User: The target is a DUF424 domain-containing protein: MYLKIYKNGGHVLVAACDKEVLGKALKHGNSVVEINEAFYGEELASEEELQKALEEATTANLFGEKTIKCAIKCGLIDPDSVIVIDCVPHAQAFRV
The starting nanobody is: EVQLVESGGGLVQPGGSLRLSCAASGFDFDRSYISWVRQAPGKGLEWVATIFVIMGFTDYVDSVKGRFTISRDNAKKSLYLQMNSLRAEDTAVYYCAKSLNFRIVSLSRGQGTLVTVSS

Backbone model:
Amino acid sequence: MYLKIYKNGGHVLVAACDKEVLGKALKHGNSVVEINEAFYGEELASEEELQKALEEATTANLFGEKTIKCAIKCGLIDPDSVIVIDCVPHAQAFRV
Amino acid sequence: EVQLVESGGGLVQPGGSLRLSCAASGFDFDRSYISWVRQAPGKGLEWVATIFVIMGFTDYVDSVKGRFTISRDNAKKSLYLQMNSLRAEDTAVYYCAKSLNFRIVSLSRGQGTLVTVSS
């Protein structure tokens, strides 16, 4: 999975996606959604590295089945909040 | 019912400055990514900048880094794009739009505001 971490003040954003979906342009209504390496990162991370990052996250932005399953297992993502964009699962999370 | 209303466009000389405004309503402003995109005459849409409002994280396309600054006023649910050192290639209709992340822009956008940079 690809992983990039953004920190500002007390906020931690984890952007992650499955290896297979990086660089895809996905159709969503009348718009195109690009899973861009500048946002999701260029370096692969292990499932363990993603889990550790998600434990510290105040928010997450996720694409792909493997990445989202990991976040659901960690309790960060409600399965009912997952949407599908051009056959790719997407979810966002926010901690209180 | 998502609404975004752009304003502040106009005619300016190269090297000049403008500040665009975007008034937002009908969605959770604080937990949103909101982007500035632009469309030059006869061209497609180009992503310019995005803010993740609650965290204050920003990102910009390389061609505007160091010249454009995005900011927000959470009480007014408004975004601003300060554009300095303007160039002819910045001429475009500018839109603010609700986004899925720093790059991925949804279709919820306003009417746009025209910026013309001409000597």
């Amino acid at each position: 999975m690809y992983l990039k971490i953004y920190k500002n003040g007390g906020h931690v954003l984890v952007a992650a996606c499955d290896k297979e979906v990086l660089g895809k342009a996905l159709k969503h209504g009348n718009s195109v959604v690009e899973i861009n390496e500048a946002f999701y990162g260029e370096e692969l991370a292990s499932e363990e590295e993603l889990q550790k990052a998600l434990e510290e996250a105040t928010t997450a932005n996720l694409f792909g089945e493997k990445t989202i399953k990991c976040a659901i297992k960690c309790g960060l993502i409600d399965p009912d909040s997952v949407i599908v964009i051009d056959c790719v699962p997407h979810a966002q999370a926010f901690r209180v | 019912e998502v609404q975004l209303v752009e304003s502040g466009g106009g005619l300016v000389q190269p090297g000049g400055s403008l500040r665009l405004s975007c008034a937002a309503s009908g969605f959770d402003f604080d937990r949103s990514y909101i982007s500035w995109v632009r469309q030059a005459p006869g061209k497609g849409l180009e992503w310019v900048a995005t803010i993740f409002v609650i965290m204050g994280f920003t990102d910009y396309v390389d061609s505007v880094k160091g010249r454009f600054t995005i900011s927000r006023d959470n009480a007014k649910k408004s975004l601003y794009l300060q554009m300095n050192s303007l160039r002819a290639e910045d001429t475009a209709v500018y839109y603010c739009a609700k986004s899925l992340n720093f790059r991925i822009v949804s279709l919820s956008r306003g009417q746009g505001t025209l910026v013309t940079v001409s000597s």
Where is the site?

Reply: It spans target strands carrying Tyr6, His11, Val33, Asn61 and Phe94, a helical patch from Ala38 to Tyr40, and nearby loops. All structures here are computed models, and the binding outcomes are predictions drawn from them, not measurements. Numbering is sequential along each chain, and each round modifies the best design so far, the parent.

User: What comes of binder Phe52 to Ser in CDR2, with Arg103 to Gly in CDR3?

Reply: The pair is predicted to be neutral, so the parent stays. Both replacements remove large side chains, but neither design docks convincingly enough to show contacts.

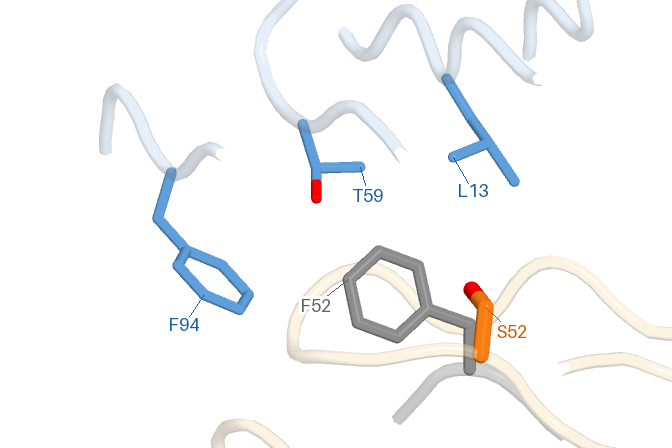
Phe52 to Ser, with the old side chain gray, the new one orange, and target Leu13, Thr59 and Phe94 blue. The close-ups each come from a single predicted structure, whose polar contacts are dashed; the text goes by what most predictions agree on, which may be fewer bonds.

User: And Phe57 to Ser in CDR2, with Val105 to Lys in CDR3?

Reply: The predicted effect is negative. Hydrophobic side chains become polar or charged, but with the binder's placement uncertain, the cause is unclear.

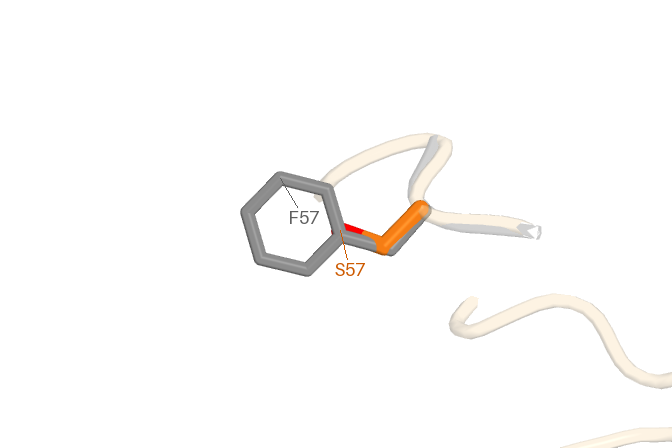
Phe57 to Ser, with the old binder overlaid on the new pose.

User: What about Arg31 to Val in CDR1?

Reply: This variant is predicted to bind more weakly. A long, charged side chain becomes short and nonpolar, with no reliable contacts to explain the loss.

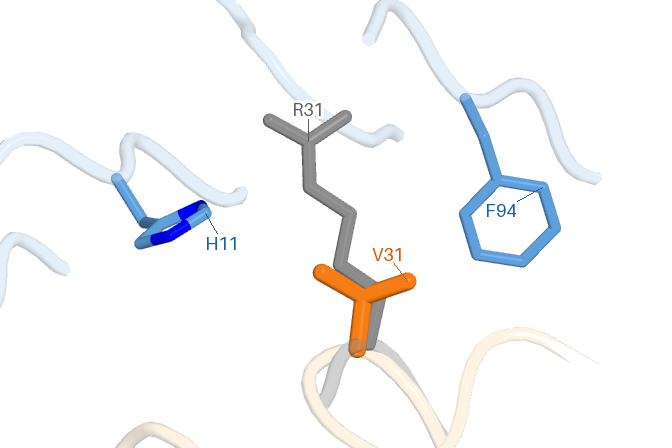
Arg31 to Val near target His11 and Phe94, with the old binder superimposed.

User: Arg103 to Gln?

Reply: The modelled interaction is essentially unchanged. Removing the charge leaves the binding arrangement unresolved, and the parent stays.

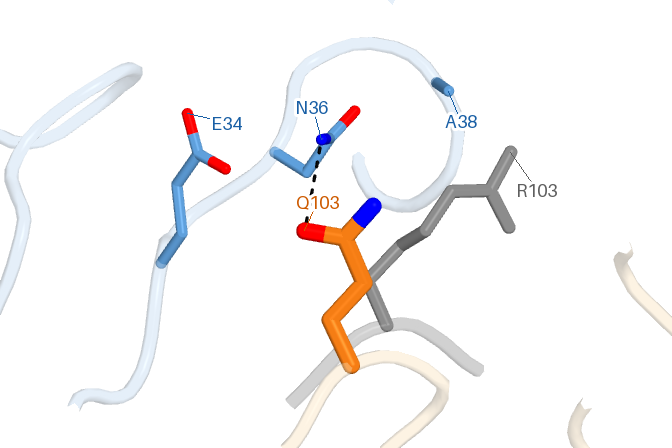
Arg103 to Gln beside target Glu34, Asn36 and Ala38.

User: How does Tyr33 to Arg in CDR1 fare?

Reply: It is predicted to be deleterious. An aromatic ring gives way to a positive charge, though neither model is certain enough to say why that matters.

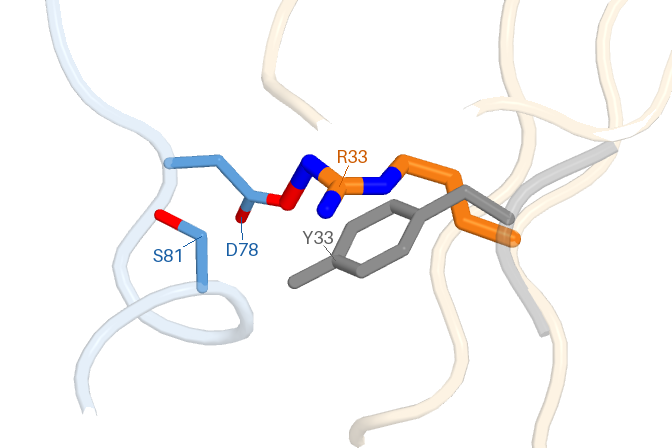
Tyr33 to Arg near target Asp78 and Ser81, with the old binder superimposed.

User: Phe52 to Leu with Ile54 to Tyr, both in CDR2?

Reply: Together they are predicted to stabilize the complex, and this becomes the parent. The binder now has a credible placement, with its Leu52 against target Phe94 and its Tyr54 grazing target His11. A smaller residue at 52 and a ring at 54 may fit these strands better, but neither earns the credit alone.

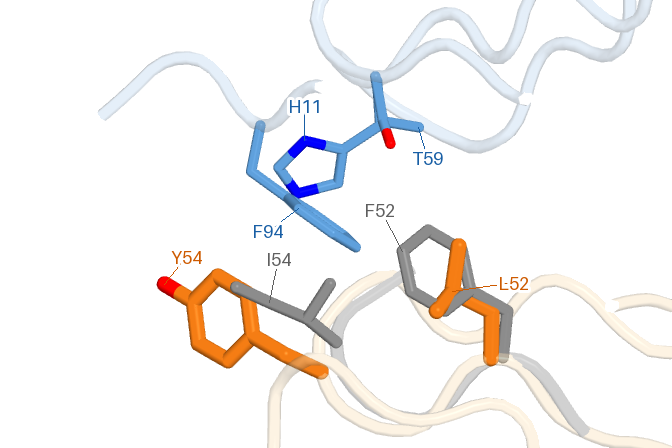
Phe52 to Leu and Ile54 to Tyr with target His11, Thr59 and Phe94.

User: What does Tyr33 to Leu do?

Reply: The modelled interaction gets much weaker. Binder Tyr33 rests against target Phe39 and hydrogen-bonds to target Asn61, whereas the leucine variant no longer docks reliably. Hydrophobicity alone seems a poor substitute for a ring bearing a hydroxyl.

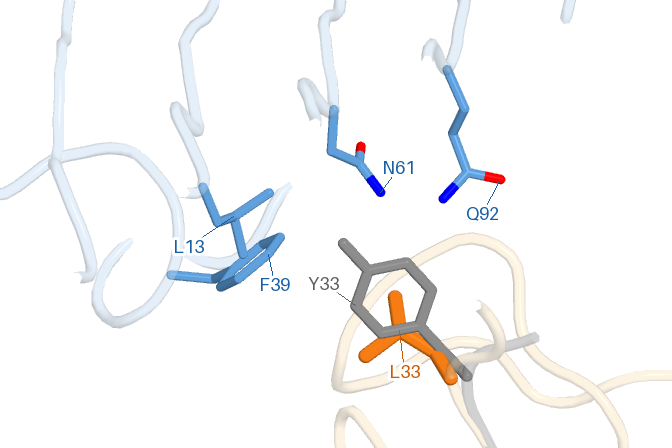
Tyr33 to Leu among target Leu13, Phe39, Asn61 and Gln92.

User: And Arg31 to Phe, with Asn101 to Asp in CDR3?

Reply: They are predicted to destabilize the complex. Phenylalanine keeps arginine's contact with target Phe94 and adds Val96. Aspartate stays against target Phe39 but loses asparagine's hydrogen bond to Tyr40. Either replacement could be responsible.

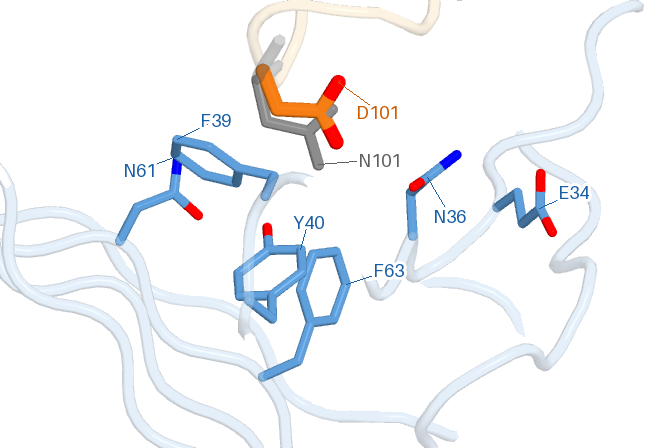
Asn101 to Asp with target Glu34, Asn36, Phe39, Tyr40, Asn61 and Phe63.

User: Ile104 to Gln with Leu107 to Asp, both in CDR3?

Reply: The predicted effect is positive, and both carry forward. Glutamine lies against target Val33, as isoleucine does. Aspartate keeps the backbone hydrogen bond to target Ser31 but gives up leucine's packing there. These contacts do not explain the gain.

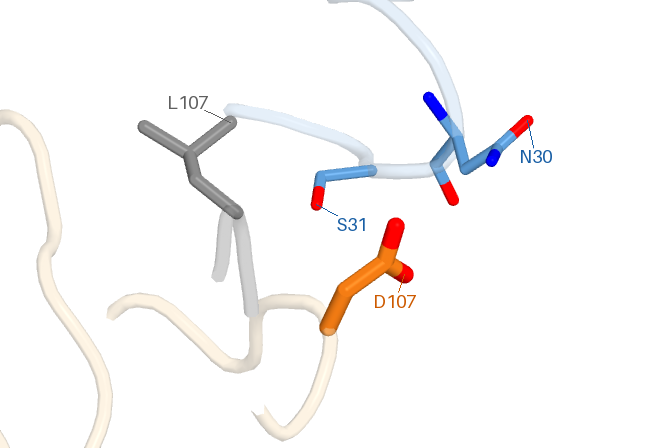
Leu107 to Asp near target Asn30 and Ser31, with the old binder superimposed.

User: What happens with Phe57 to Leu?

Reply: The variant is predicted to bind more tightly and becomes the parent. Phenylalanine spreads across target Tyr6 to Asn8 and His11 to Leu13, while leucine meets only Tyr6. Meanwhile, binder Tyr54 takes over from binder Met55 against target Thr58 and Thr59, gaining a hydrogen bond to the Thr58 backbone. The smaller residue may let the whole loop settle better.

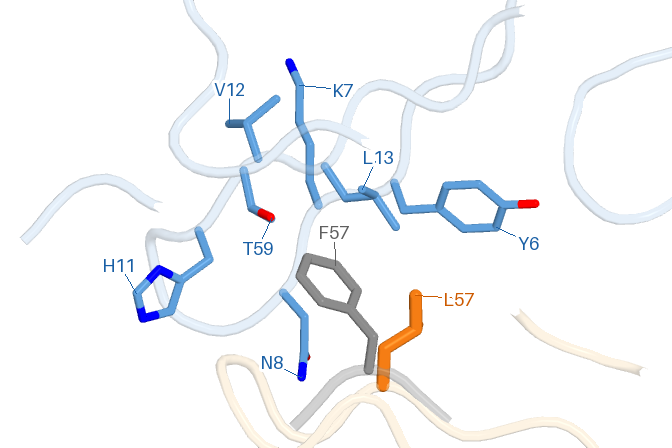
Phe57 to Leu with target Tyr6, Lys7, Asn8, His11, Val12, Leu13 and Thr59.

User: And Tyr54 to Ile?

Reply: It is predicted to be neutral, so tyrosine stays. Isoleucine retains target His11 and Phe94 but loses packing with Thr58 and Thr59 and hydrogen bonds to the Thr58 and Arg95 backbones. Binder Met55 also loses packing with target Asn8. The retained contacts may be the ones that matter most.

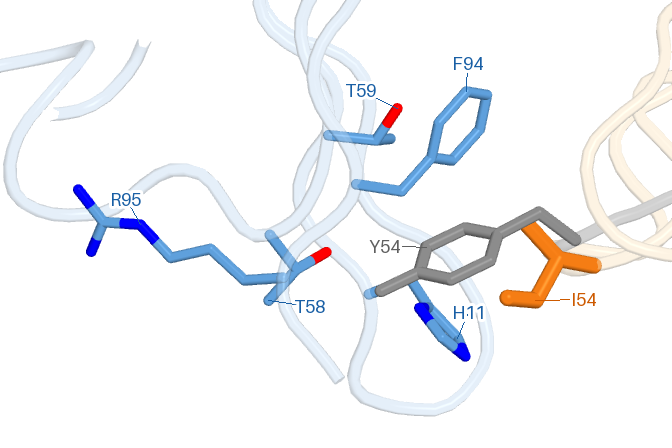
Tyr54 to Ile among target His11, Thr58, Thr59, Phe94 and Arg95.

User: What about Asn101 to Asp alone?

Reply: Predicted binding is about the same, and asparagine stays. Both residues touch target Phe39 and hydrogen-bond to Tyr40. Aspartate adds packing with Tyr40 but loses the bond to the target's Glu34 backbone. This hints that Arg31 to Phe causes the earlier pair's loss, although the parent differs.

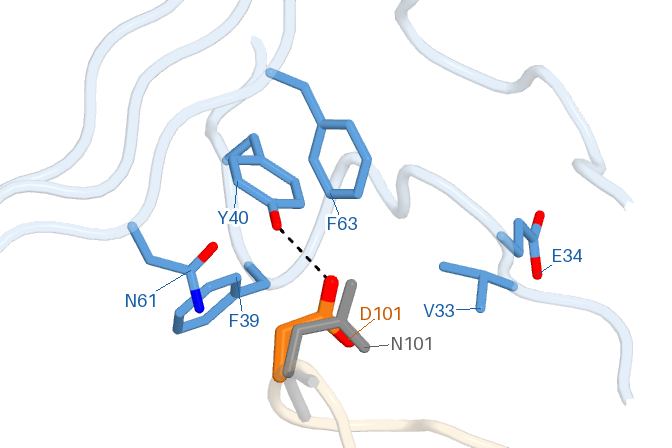
Asn101 to Asp with target Val33, Glu34, Phe39, Tyr40, Asn61 and Phe63.

User: Met55 to Asn in CDR2?

Reply: It is predicted to be strongly deleterious. Methionine lies across target Lys7, Asn8, His11 and Leu13; asparagine keeps just His11 and the backbone hydrogen bond to Asn8. A short, polar side chain probably cannot cover this strand surface. Binder Leu57 picks up target Asn8 and Leu13, but binder Leu100 loses its backbone bond to target Gln92, and binder Asp107 leaves target Asn30.

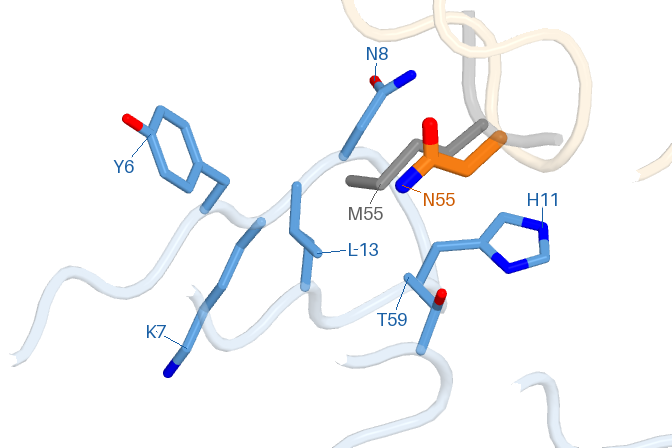
Met55 to Asn beside target Tyr6, Lys7, Asn8, His11, Leu13 and Thr59.

User: How about Asp107 to Phe?

Reply: The modelled interaction gets stronger, making this the parent. Aspartate sits against target Asn30, whereas phenylalanine only brushes target Ser31. Shedding the charge might help, but the contacts offer no clear reason.

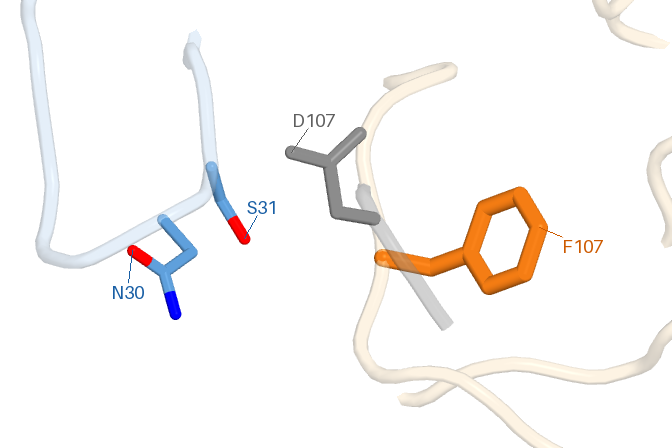
Asp107 to Phe beside target Asn30 and Ser31.

User: Leu52 to Ala with Tyr54 to Gln?

Reply: This variant is predicted to bind far more weakly. Alanine loses leucine's light contacts with target Leu13, Thr59 and Phe94, and of tyrosine's partners, glutamine keeps only His11. Binder Met55 also loses packing with target Lys7 and Asn8, as does binder Leu100 with target His28. Uncovering Phe94 is a plausible cause, but this round cannot separate the replacements.

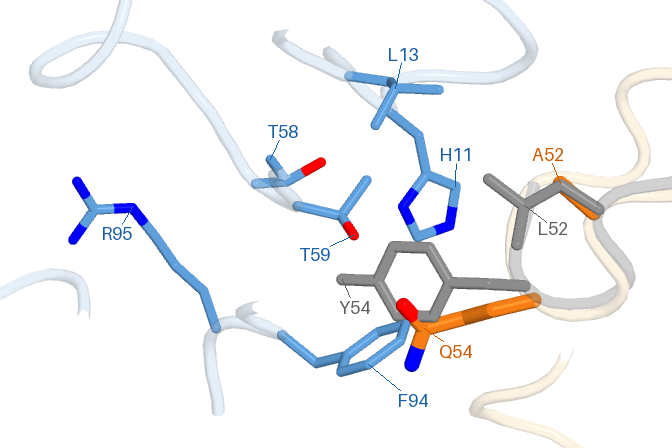
Leu52 to Ala and Tyr54 to Gln with target His11, Leu13, Thr58, Thr59, Phe94 and Arg95.

User: What does Phe102 to Trp in CDR3 do?

Reply: It is predicted to destabilize the complex severely. Either ring meets target Phe39, but the backbone hydrogen bond to target Asn36 disappears with tryptophan. Its extra bulk may push the loop out of position.

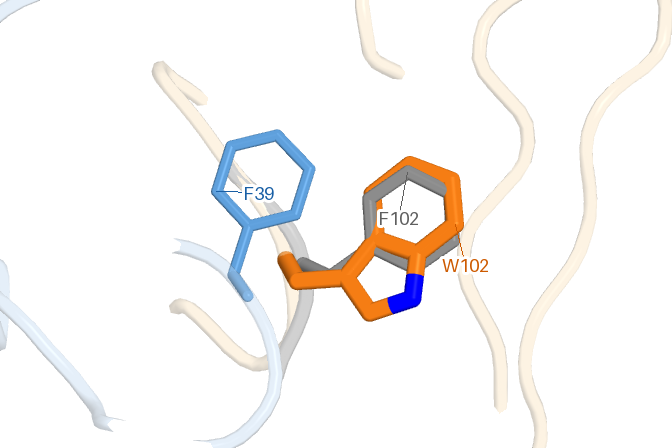
Phe102 to Trp beside target Phe39.

User: And Leu100 to Ser in CDR3?

Reply: The predicted effect is strongly negative. Serine preserves the backbone hydrogen bonds to target Asn61 and Gln92 but loses leucine's packing against His28 and Val33. Binder Phe102 also loses its bond to target Asn36, and binder Arg103 its contact with target Ala38, suggesting that leucine anchors the loop.

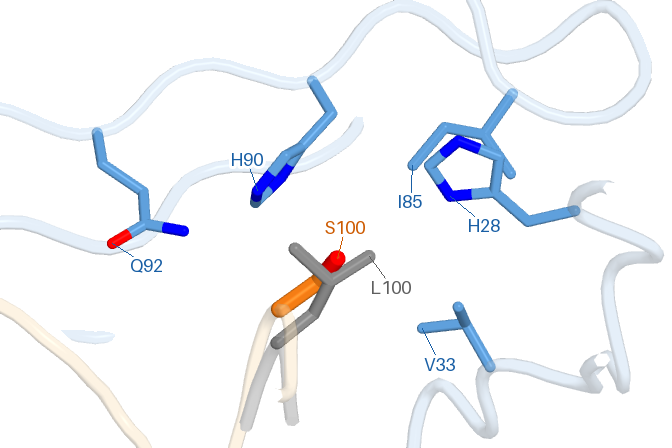
Leu100 to Ser among target His28, Val33, Ile85, His90 and Gln92.

User: Which variant ranks highest overall?

Reply: The one carrying Phe52 to Leu, Ile54 to Tyr, Phe57 to Leu, Ile104 to Gln and Leu107 to Phe. It has a confidently modelled interface and is predicted to bind far more tightly than the start.
Its sequence is: EVQLVESGGGLVQPGGSLRLSCAASGFDFDRSYISWVRQAPGKGLEWVATILVYMGLTDYVDSVKGRFTISRDNAKKSLYLQMNSLRAEDTAVYYCAKSLNFRQVSFSRGQGTLVTVSS

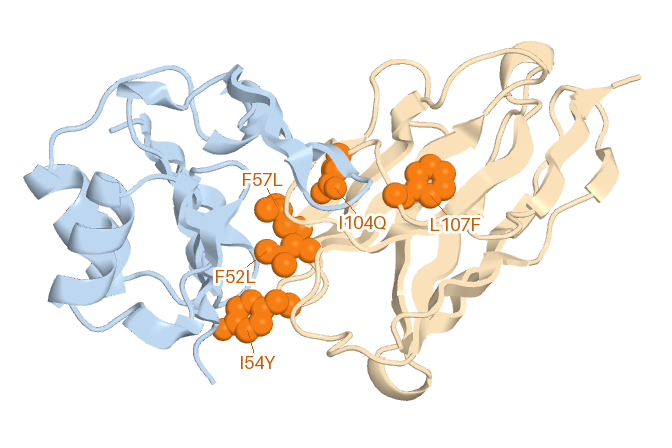
The whole final complex, target pale blue and binder pale orange, with side chains that differ from the start as orange spheres.

User: What does this target want from a binder?

Reply: The predictions favor hydrophobic side chains of suitable size, supported by hydrogen bonds. Around target Phe39, they favor binder Tyr33, which also bonds to target Asn61, and binder Phe102. Either Asn or Asp at binder position 101 can bond to target Tyr40. On the strands, they favor binder Leu100 against target His28 and Val33, and binder Met55 across target Lys7, Asn8, His11 and Leu13.

Near target Phe94, the preferred binder combination is Leu52 with Tyr or Ile at 54, keeping Arg31. Elsewhere on the binder, Leu outranks Phe at 57 and Phe outranks Asp at 107, while Gln104 is supported only as part of a pair.

The predictions disfavor short, polar residues at binder positions 55 and 100, Leu or Arg at 33, Ala52 together with Gln54, and the larger tryptophan ring at 102.